# Designing a nanobody against molybdopterin synthase catalytic subunit

This site on the molybdopterin synthase catalytic subunit from a Phycisphaerae bacterium mixes hydrophobic side chains with charged ones across helices, strands and loops. A binder has to cover the nonpolar surface without burying charges or backbone groups that then lack a partner. All structures and binding effects here come from computation, not from measurement.

Target sequence: MTIEPVIDVGLERRPVMLLTRAHSAGAGAECSFLGITRPEEHPEHGELICLEYEAHEPMAQQELRSIAEFAAERWSLLSVRLHHALGRVPVGQASVVIQVHSRHRAESFEACRWLIDELKSRVPIWKQECWERSSSWKSGVPLQTTPDSTDCQT

Starting nanobody: QVQLVESGGGLVQTGDSLRLSCAASGRTLSTVWMGWFRQAPGKERELVAAIRWDGDNTYYADFAKGRFTISRDNAKNMLYLRMSSLKPEDTAVYYCAALVPSKDEDDPSMPIYWGQGTQVTVSS

A model of the two together, with the target as the first chain:
Amino acid sequence: MTIEPVIDVGLERRPVMLLTRAHSAGAGAECSFLGITRPEEHPEHGELICLEYEAHEPMAQQELRSIAEFAAERWSLLSVRLHHALGRVPVGQASVVIQVHSRHRAESFEACRWLIDELKSRVPIWKQECWERSSSWKSGVPLQTTPDSTDCQT
Amino acid sequence: QVQLVESGGGLVQTGDSLRLSCAASGRTLSTVWMGWFRQAPGKERELVAAIRWDGDNTYYADFAKGRFTISRDNAKNMLYLRMSSLKPEDTAVYYCAALVPSKDEDDPSMPIYWGQGTQVTVSS
Repeated sequence: MTIEPVIDVGLERRPVMLLTRAHSAGAGAECSFLGITRPEEHPEHGELICLEYEAHEPMAQQELRSIAEFAAERWSLLSVRLHHALGRVPVGQASVVIQVHSRHRAESFEACRWLIDELKSRVPIWKQECWERSSSWKSGVPLQTTPDSTDCQT
Repeated sequence: QVQLVESGGGLVQTGDSLRLSCAASGRTLSTVWMGWFRQAPGKERELVAAIRWDGDNTYYADFAKGRFTISRDNAKNMLYLRMSSLKPEDTAVYYCAALVPSKDEDDPSMPIYWGQGTQVTVSS
């Protein structure tokens, strides 16, 4: 008889939040991570307003599931929730949430840390920066790669 | 910082084949994904194909499956797209892109770097 971990991966078109629910039967630990957009200031562009995330959703969804399934097996997790935002994530709001449950605390800490590192290095979700005084900014790409300059102004 | 330069675009006829190349330079060792996107006039940019830098994972858009092949040469920092059985609907500017992990430990996303694009025009 096999007890399957609960795996919940997703892409959301809004900032992400921790899910508060009853814990899995047998859980002795939960570890959670939120990746939050920090305030930043640029000498020319002013304050950071938001980050805007894009992905090819089938590709990103598959990669999210792959790392979640690996972590659940590697650390015998009871549950893994791994969600990432698409679209605008204003300063102070979260772009990524990881919630894992395990019988003992060591597995939760290790899996949660590993998942954020793998997400950062493996899952193809990219961002652009939205500042007070400029159109969209993308790393390594000149500004104004699109004709519409109103992306984050509102 | 990564710089990307596409080449190999041009005018071809329906049914022809064409190979696009993308030369990557700069700090390319940390690249995780490379891919090709295209944008036709008045349409949104769309993924054509992507390949993982250090593995064998590839992804193709539905319109590309069976006709297009993405490949790479890590030693030369080159990305390729072989396009066969070209159709007028494939007319677009094709962009090379690279996804490179942020150096910021707290940033889980990957910055994306784009090339300037190369025009492919397929006449009927």

Numbering is sequential along each chain and follows no antibody scheme. Substitutions always refer to the binder, and each candidate is built on the current lead, initially the starting nanobody.

## 1. W33D/E105Y

The W33D/E105Y variant is predicted to bind the target far less avidly than the current lead. Binder W33, in CDR1, lies against target M59, E63 and P124 and hydrogen-bonds to the R122 backbone, whereas CDR3 residue E105 only grazes target K120. The variant has no reliable modelled pose. Replacing a large aromatic ring with a carboxylate near target E63 is a plausible cause, but the substitutions are not separated. Neither is kept.

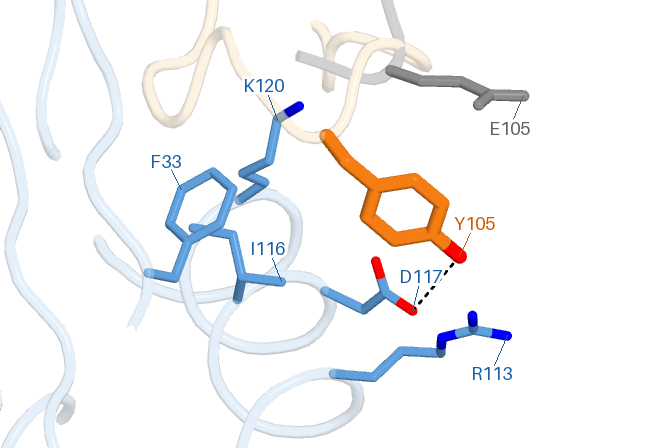
Close-up of E105Y with target F33, R113, I116, D117 and K120, showing the old side chain in gray, the new one in orange and target residues in blue. The close-ups each come from a single predicted structure, whose polar contacts are dashed; some don't hold up in repeat predictions, and the text doesn't count them.

## 2. L99F/D107A

With L99F/D107A, both in CDR3, the binder is predicted to bind worse. Leucine 99 touches target P124 and W126, while phenylalanine reaches only W126. Alanine 107 cannot maintain the aspartate's salt bridge to target K127. Binder R52 gains a salt bridge to target E63 and binder W53 meets R122, but these apparently do not compensate. Either substitution could be responsible, and both are dropped.

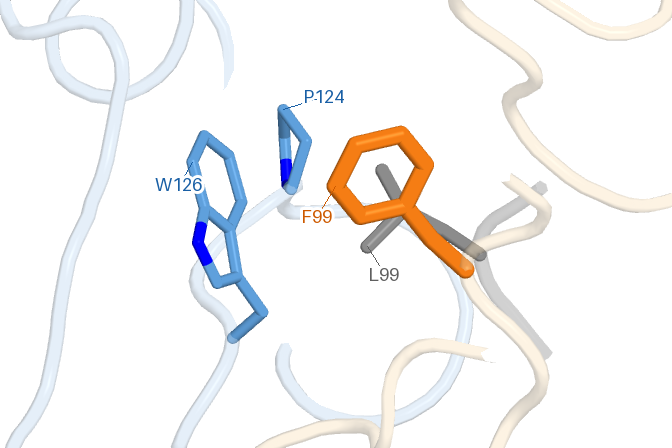
L99F beside target P124 and W126.

## 3. L99A/M110L

The L99A/M110L variant's affinity is estimated to be far lower than that of the current lead, and no dependable pose emerges. Alanine removes most of the side chain that covers target P124 and W126. M110, also in CDR3, rests on target R122 and V123 and pairs backbone to backbone with I125; a branched leucine may fit there less easily than flexible methionine. Their individual effects are unknown, and the lead stands.

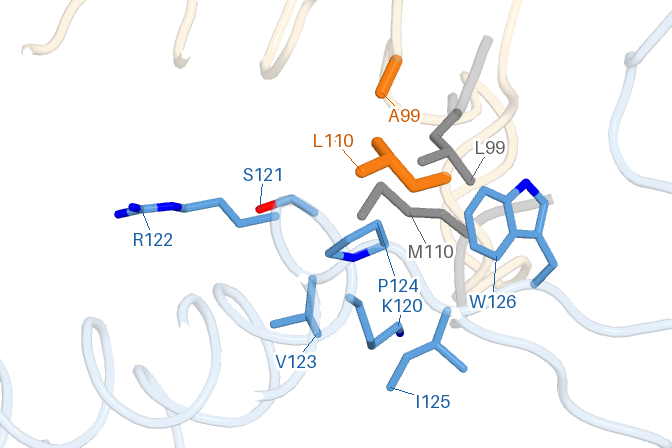
M110L and L99A with target residues K120 through W126.

## 4. D54Y/P108L

The D54Y/P108L variant is predicted to bind more avidly than the current lead. CDR2 position 54 makes no lasting contact as either residue. In CDR3, leucine 108 retains proline's contacts with target V96, I116 and L119 and extends to F33 and K120. Binder D107 also gains a backbone hydrogen bond to target K120, and binder R52 a salt bridge to E63.

Fuller coverage of a hydrophobic patch is a reasonable explanation, although a contribution from D54Y cannot be excluded. Both substitutions are carried forward.

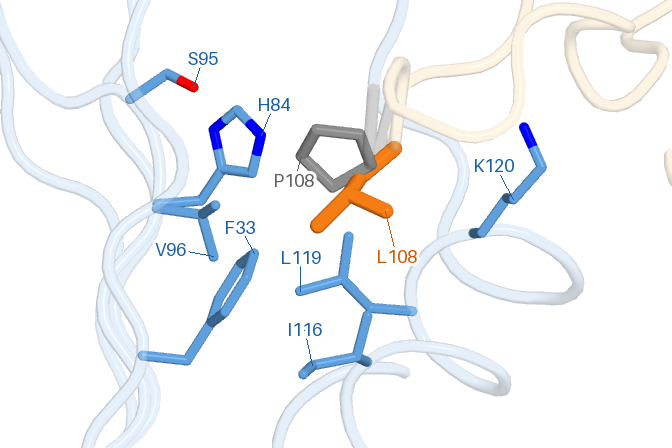
P108L among target F33, H84, S95, V96, I116, L119 and K120.

## 5. V32S

As for V32S, the binder ends up with better predicted binding. In the current lead, this CDR1 valine only brushes target S121 and R122. Serine hydrogen-bonds to the S121 backbone, suggesting that a small hydroxyl group suits this spot better than loosely placed methyl groups. The gain comes despite loss of the salt bridge between binder R52 and target E63. V32S joins the lead.

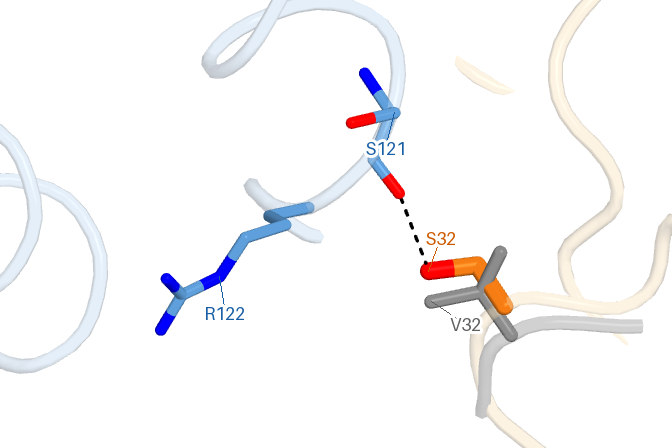
V32S next to target S121 and R122.

## 6. Y59Q/S109D

The Y59Q/S109D variant's affinity is estimated to be much lower than the current lead's. Locally, both look reasonable. CDR2 glutamine 59 stays against target M59 and adds a hydrogen bond to Q62. CDR3 aspartate 109 retains serine's contacts with target Y53 and K127, adding a hydrogen bond to the former and a salt bridge to the latter.

However, binder D106 loses its salt bridge to target R38, and D107 loses its own to K127. Another carboxylate may disturb this already acidic loop, or the tyrosine ring may be missed. Both substitutions are discarded.

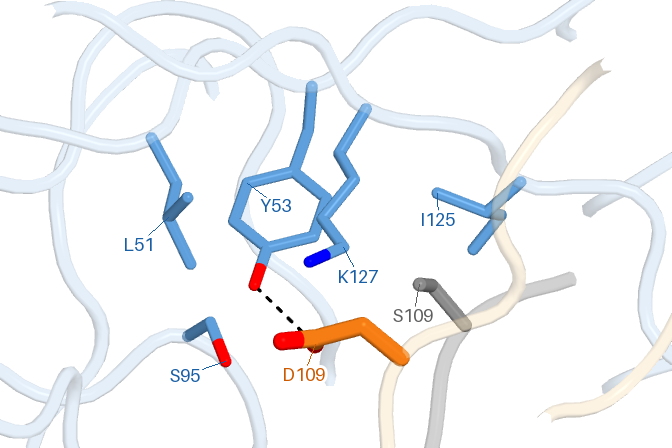
S109D with target L51, Y53, S95, I125 and K127.

## 7. W33I/I112H

The W33I/I112H variant is expected to bind far less avidly than the current lead, and its placement on the target is uncertain. Isoleucine 33 lacks the indole that spans target M59, E63 and P124 and bonds to the R122 backbone. Histidine 112 puts a polar ring where CDR3 isoleucine meets target W126. This echoes candidate 1, but W33 is again changed alongside another residue, so its importance remains an inference. The lead is unchanged.

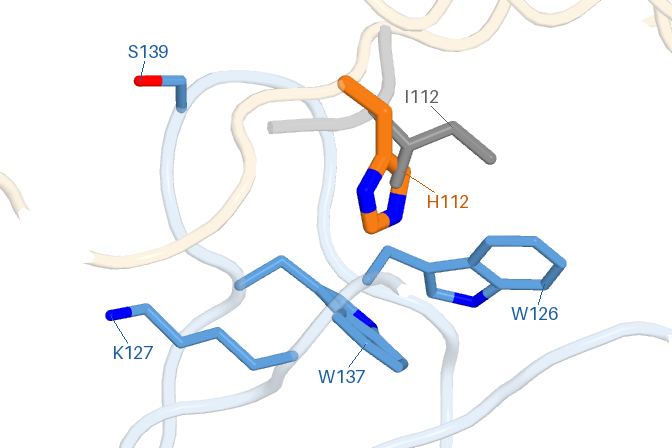
I112H, with the variant laid onto the earlier design's pose, near target W126, K127, W137 and S139.

## 8. S32G/D107G

With S32G/D107G, the binder is expected to bind much worse. Glycine 32 loses the hydrogen bond to the target S121 backbone. Glycine 107 loses both the salt bridge to target K127 and the backbone hydrogen bond to K120. The pose moves, and binder L108 parts from target I116. Lost polar anchors and greater loop flexibility could both contribute, and neither glycine is retained.

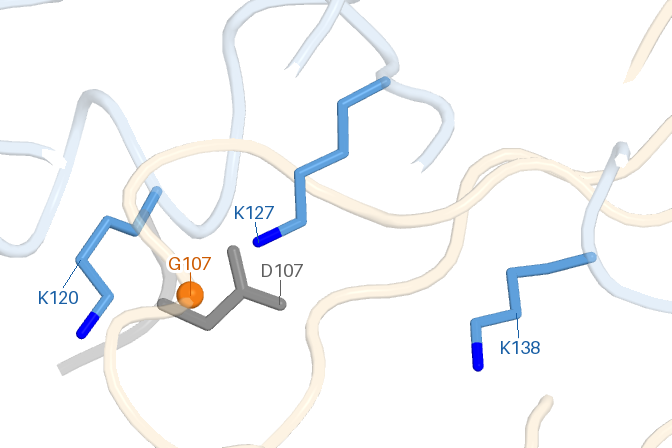
D107G with target K120, K127 and K138.

## 9. P111K

The P111K variant's affinity is estimated to be higher than that of the current lead. Neither proline nor lysine at this CDR3 position holds a steady target contact, but their neighbours change. Binder M110 gains a backbone-to-backbone hydrogen bond with target K127, and D107 replaces S109 in leaning on that residue. Removing proline's ring constraint may let the loop settle along the target strand. P111K is carried forward.

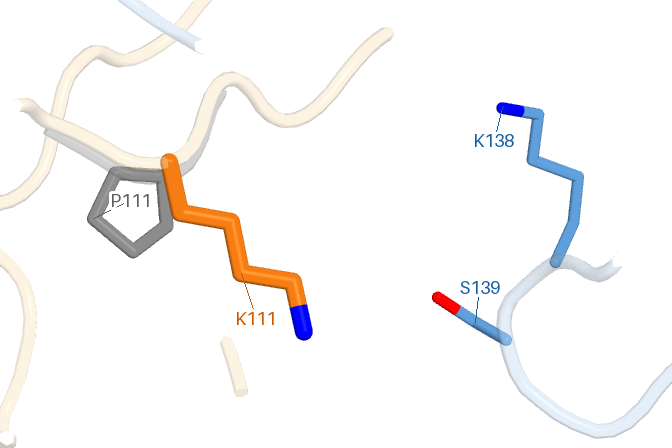
P111K with target K138 and S139.

## 10. D107E/K111D

The D107E/K111D variant is expected to bind more avidly than the current lead. The longer glutamate 107 reaches target Y53, touching it and forming a hydrogen bond, while retaining contact with K127 and the backbone bond to K120. It gives up the salt bridge to target K127, which aspartate 111 now supplies. Binder L108 also gains a backbone hydrogen bond to target H84.

The acids appear to divide the work between them, though neither substitution is tested alone. Both enter the lead.

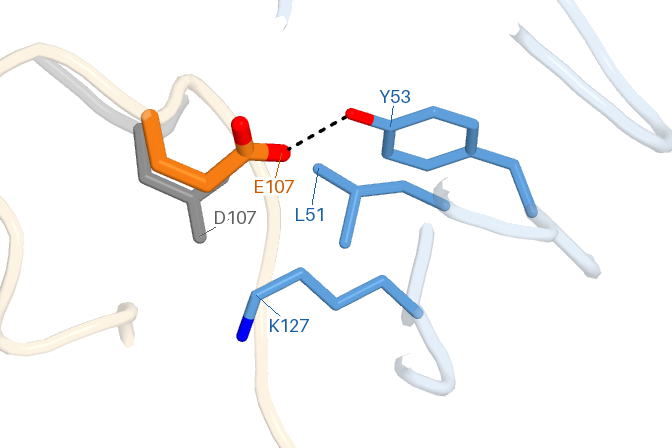
D107E beside target L51, Y53 and K127.

## 11. I112S

As for I112S, predicted binding ends up worse. Serine still touches target W126, but offers much less nonpolar surface to its ring, which probably weakens the packing. Binder S109 and W114 pick up contacts with target I125 and W126, respectively. Meanwhile, the hydrogen bonds from binder Y59 to target H56 and from binder L108 to target H84 disappear, as does M110's contact with target P124. Isoleucine stays.

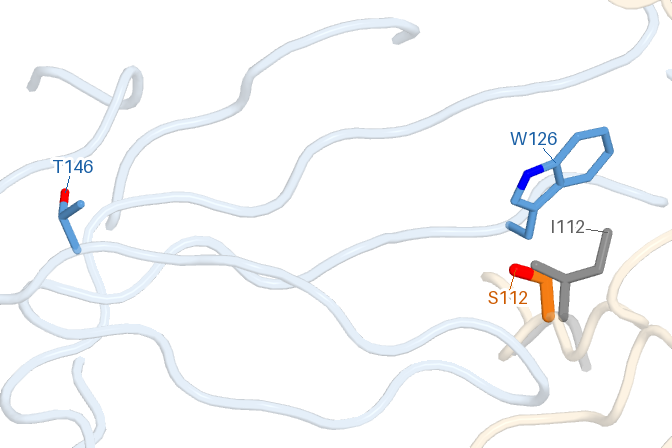
I112S with target W126 and T146.

## 12. E105D

The E105D variant's affinity is estimated to be close to that of the current lead. Both acids make only glancing contact with target K120, so shortening this CDR3 side chain while preserving its charge seems to matter little. The lead retains E105.

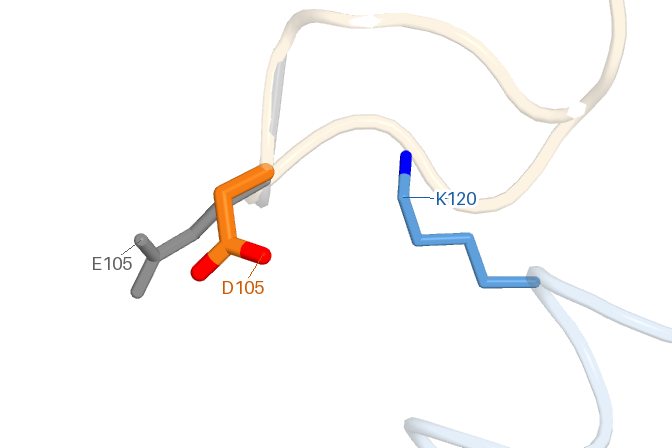
E105D near target K120.

## 13. D106E

The D106E variant is predicted to bind about as well as the current lead. Either carboxylate at this CDR3 position forms a salt bridge with target R38. The flexible arginine presumably accommodates the extra methylene, and D106 remains in place.

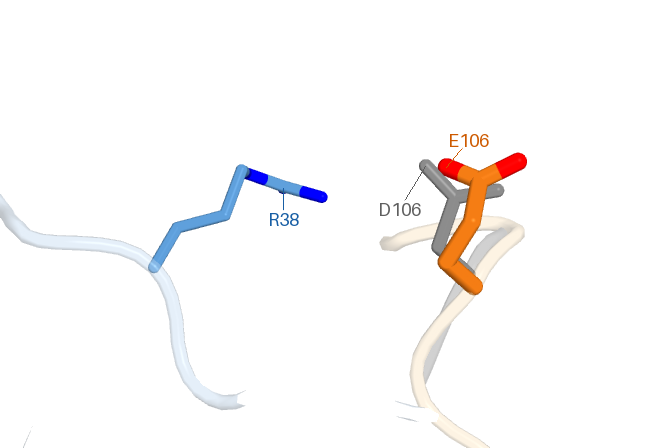
D106E with target R38.

## 14. D111Y/I112V

With D111Y/I112V, the binder is predicted to bind much worse. Tyrosine 111 exchanges the salt bridge to target K127 for packing against it and hydrogen bonds to K127 and E129. Valine 112 still meets target W126 and also touches W137. Elsewhere, binder E107 loses its hold on target Y53, and binder P101 leaves K120.

The lost charge pair, the tyrosine's bulk or the smaller valine may unsettle the loop, despite the new contacts. Neither substitution is adopted.

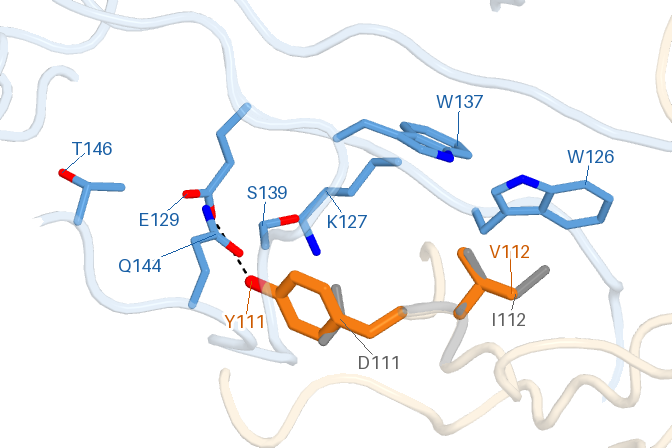
D111Y and I112V with target W126, K127, E129, W137, S139, Q144 and T146.

## 15. L108D

The L108D variant's affinity is estimated to be lower than the current lead's. Aspartate hydrogen-bonds to target H84 and S95 and still touches V96, but loses leucine's contacts with F33, I116 and K120. Binder E107 also stops packing against target Y53. The hydrogen bonds probably cannot repay the cost of placing a charge in a largely hydrophobic patch. Leucine is retained.

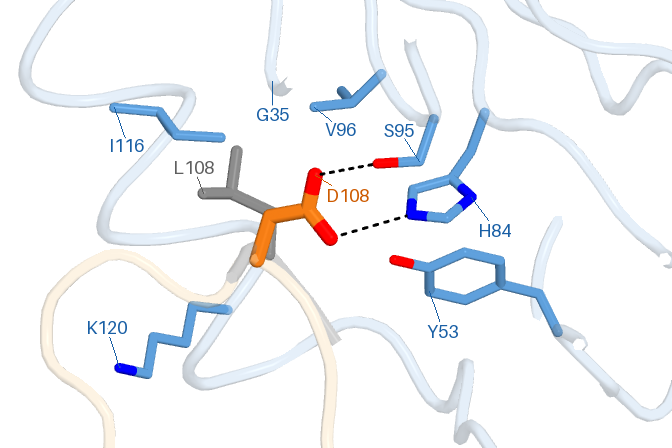
L108D among target G35, Y53, H84, S95, V96, I116 and K120.

## 16. A50S

The A50S variant is predicted to bind far less avidly than the current lead. The CDR2 alanine rests against target M59, whereas serine hydrogen-bonds to target H56, and the whole pose shifts. Binder R52 and N57 gain polar contacts with target E63, and W33 meets P124. However, binder Y59 loses its hydrogen bond to target H56, E107 its packing on Y53, and L108 its bond to H84.

The added hydroxyl may compete for H56 and displace an otherwise well-seated interface. The lead keeps alanine.

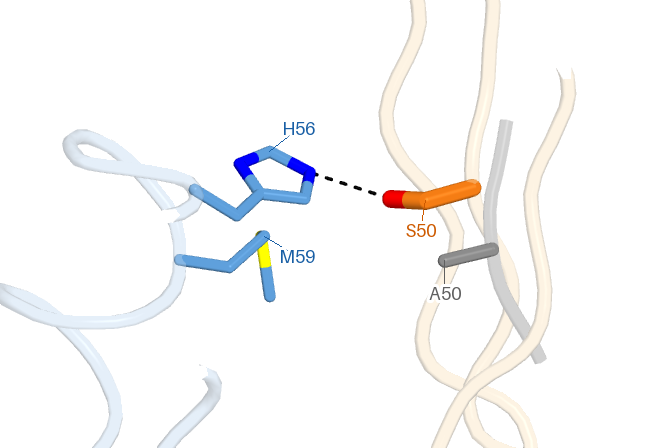
A50S beside target H56 and M59.

## 17. L108I

As for L108I, the binder is expected to bind about as well as before. Isoleucine preserves the contacts with target F33, V96, I116 and K120 and the backbone hydrogen bond to H84, and also reaches L119. Together with L108D, this suggests that hydrophobic bulk matters more here than exact branching. The lead keeps L108.

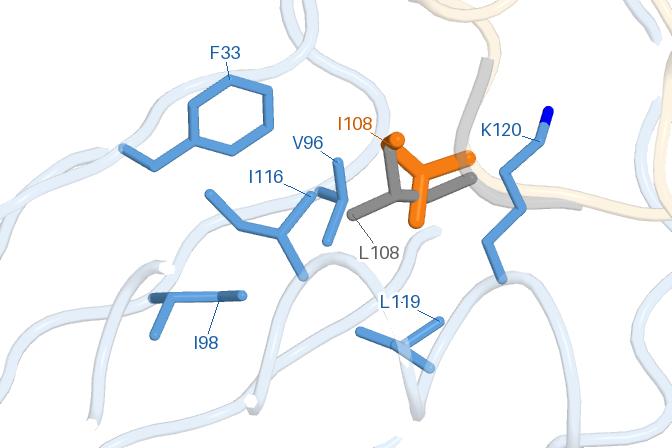
L108I among target F33, V96, I98, I116, L119 and K120.

## The best design

Candidate 10 is the best overall, carrying V32S/D54Y/D107E/P108L/P111D relative to the start. Its predicted binding is far better than that of the starting nanobody, and its interface is modelled with confidence.

Final sequence: QVQLVESGGGLVQTGDSLRLSCAASGRTLSTSWMGWFRQAPGKERELVAAIRWYGDNTYYADFAKGRFTISRDNAKNMLYLRMSSLKPEDTAVYYCAALVPSKDEDELSMDIYWGQGTQVTVSS

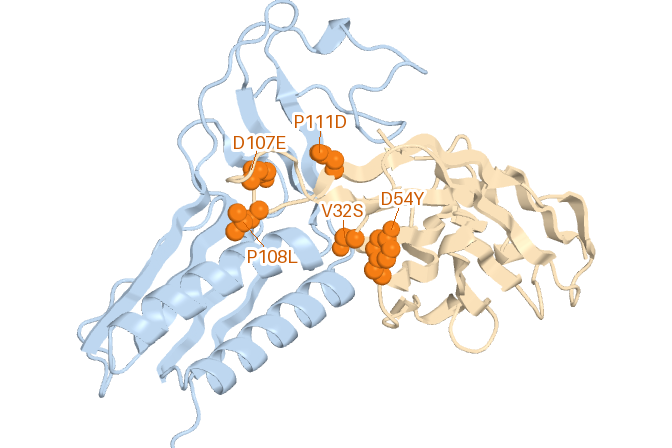
The whole final complex, with the target in pale blue, the binder in pale orange and side chains that differ from the start as orange spheres.

## What this target wants from a binder

The predictions favor a CDR3 that combines hydrophobic packing with carefully placed acids. Binder position 108 suits leucine or isoleucine against target F33, V96 and I116, and position 112 prefers isoleucine to serine against W126. Binder L99 covers target P124 and W126, while M110 pairs with the backbone of I125 and K127; both appear worth preserving, though they are changed only in combinations.

Around that core, the favored design pairs binder D104 and either acid at 106 with target R38, E107 with target Y53, and D111 with target K127. Position 105 accepts either acid. In CDR1 and CDR2, the models favor serine at 32 for the target S121 backbone and a small nonpolar alanine at 50 against target M59, flanked by the binder's aromatic W33 and Y59.

The predictions argue against a charge at 108, serine at 50 or 112, and proline at 111. Evidence from paired substitutions also cautions against replacing W33, stripping the side chain from 107 or adding an acid at 109. A new hydrogen bond or salt bridge is a poor guide on its own, since several candidates gain one while losing established contacts and predicted affinity.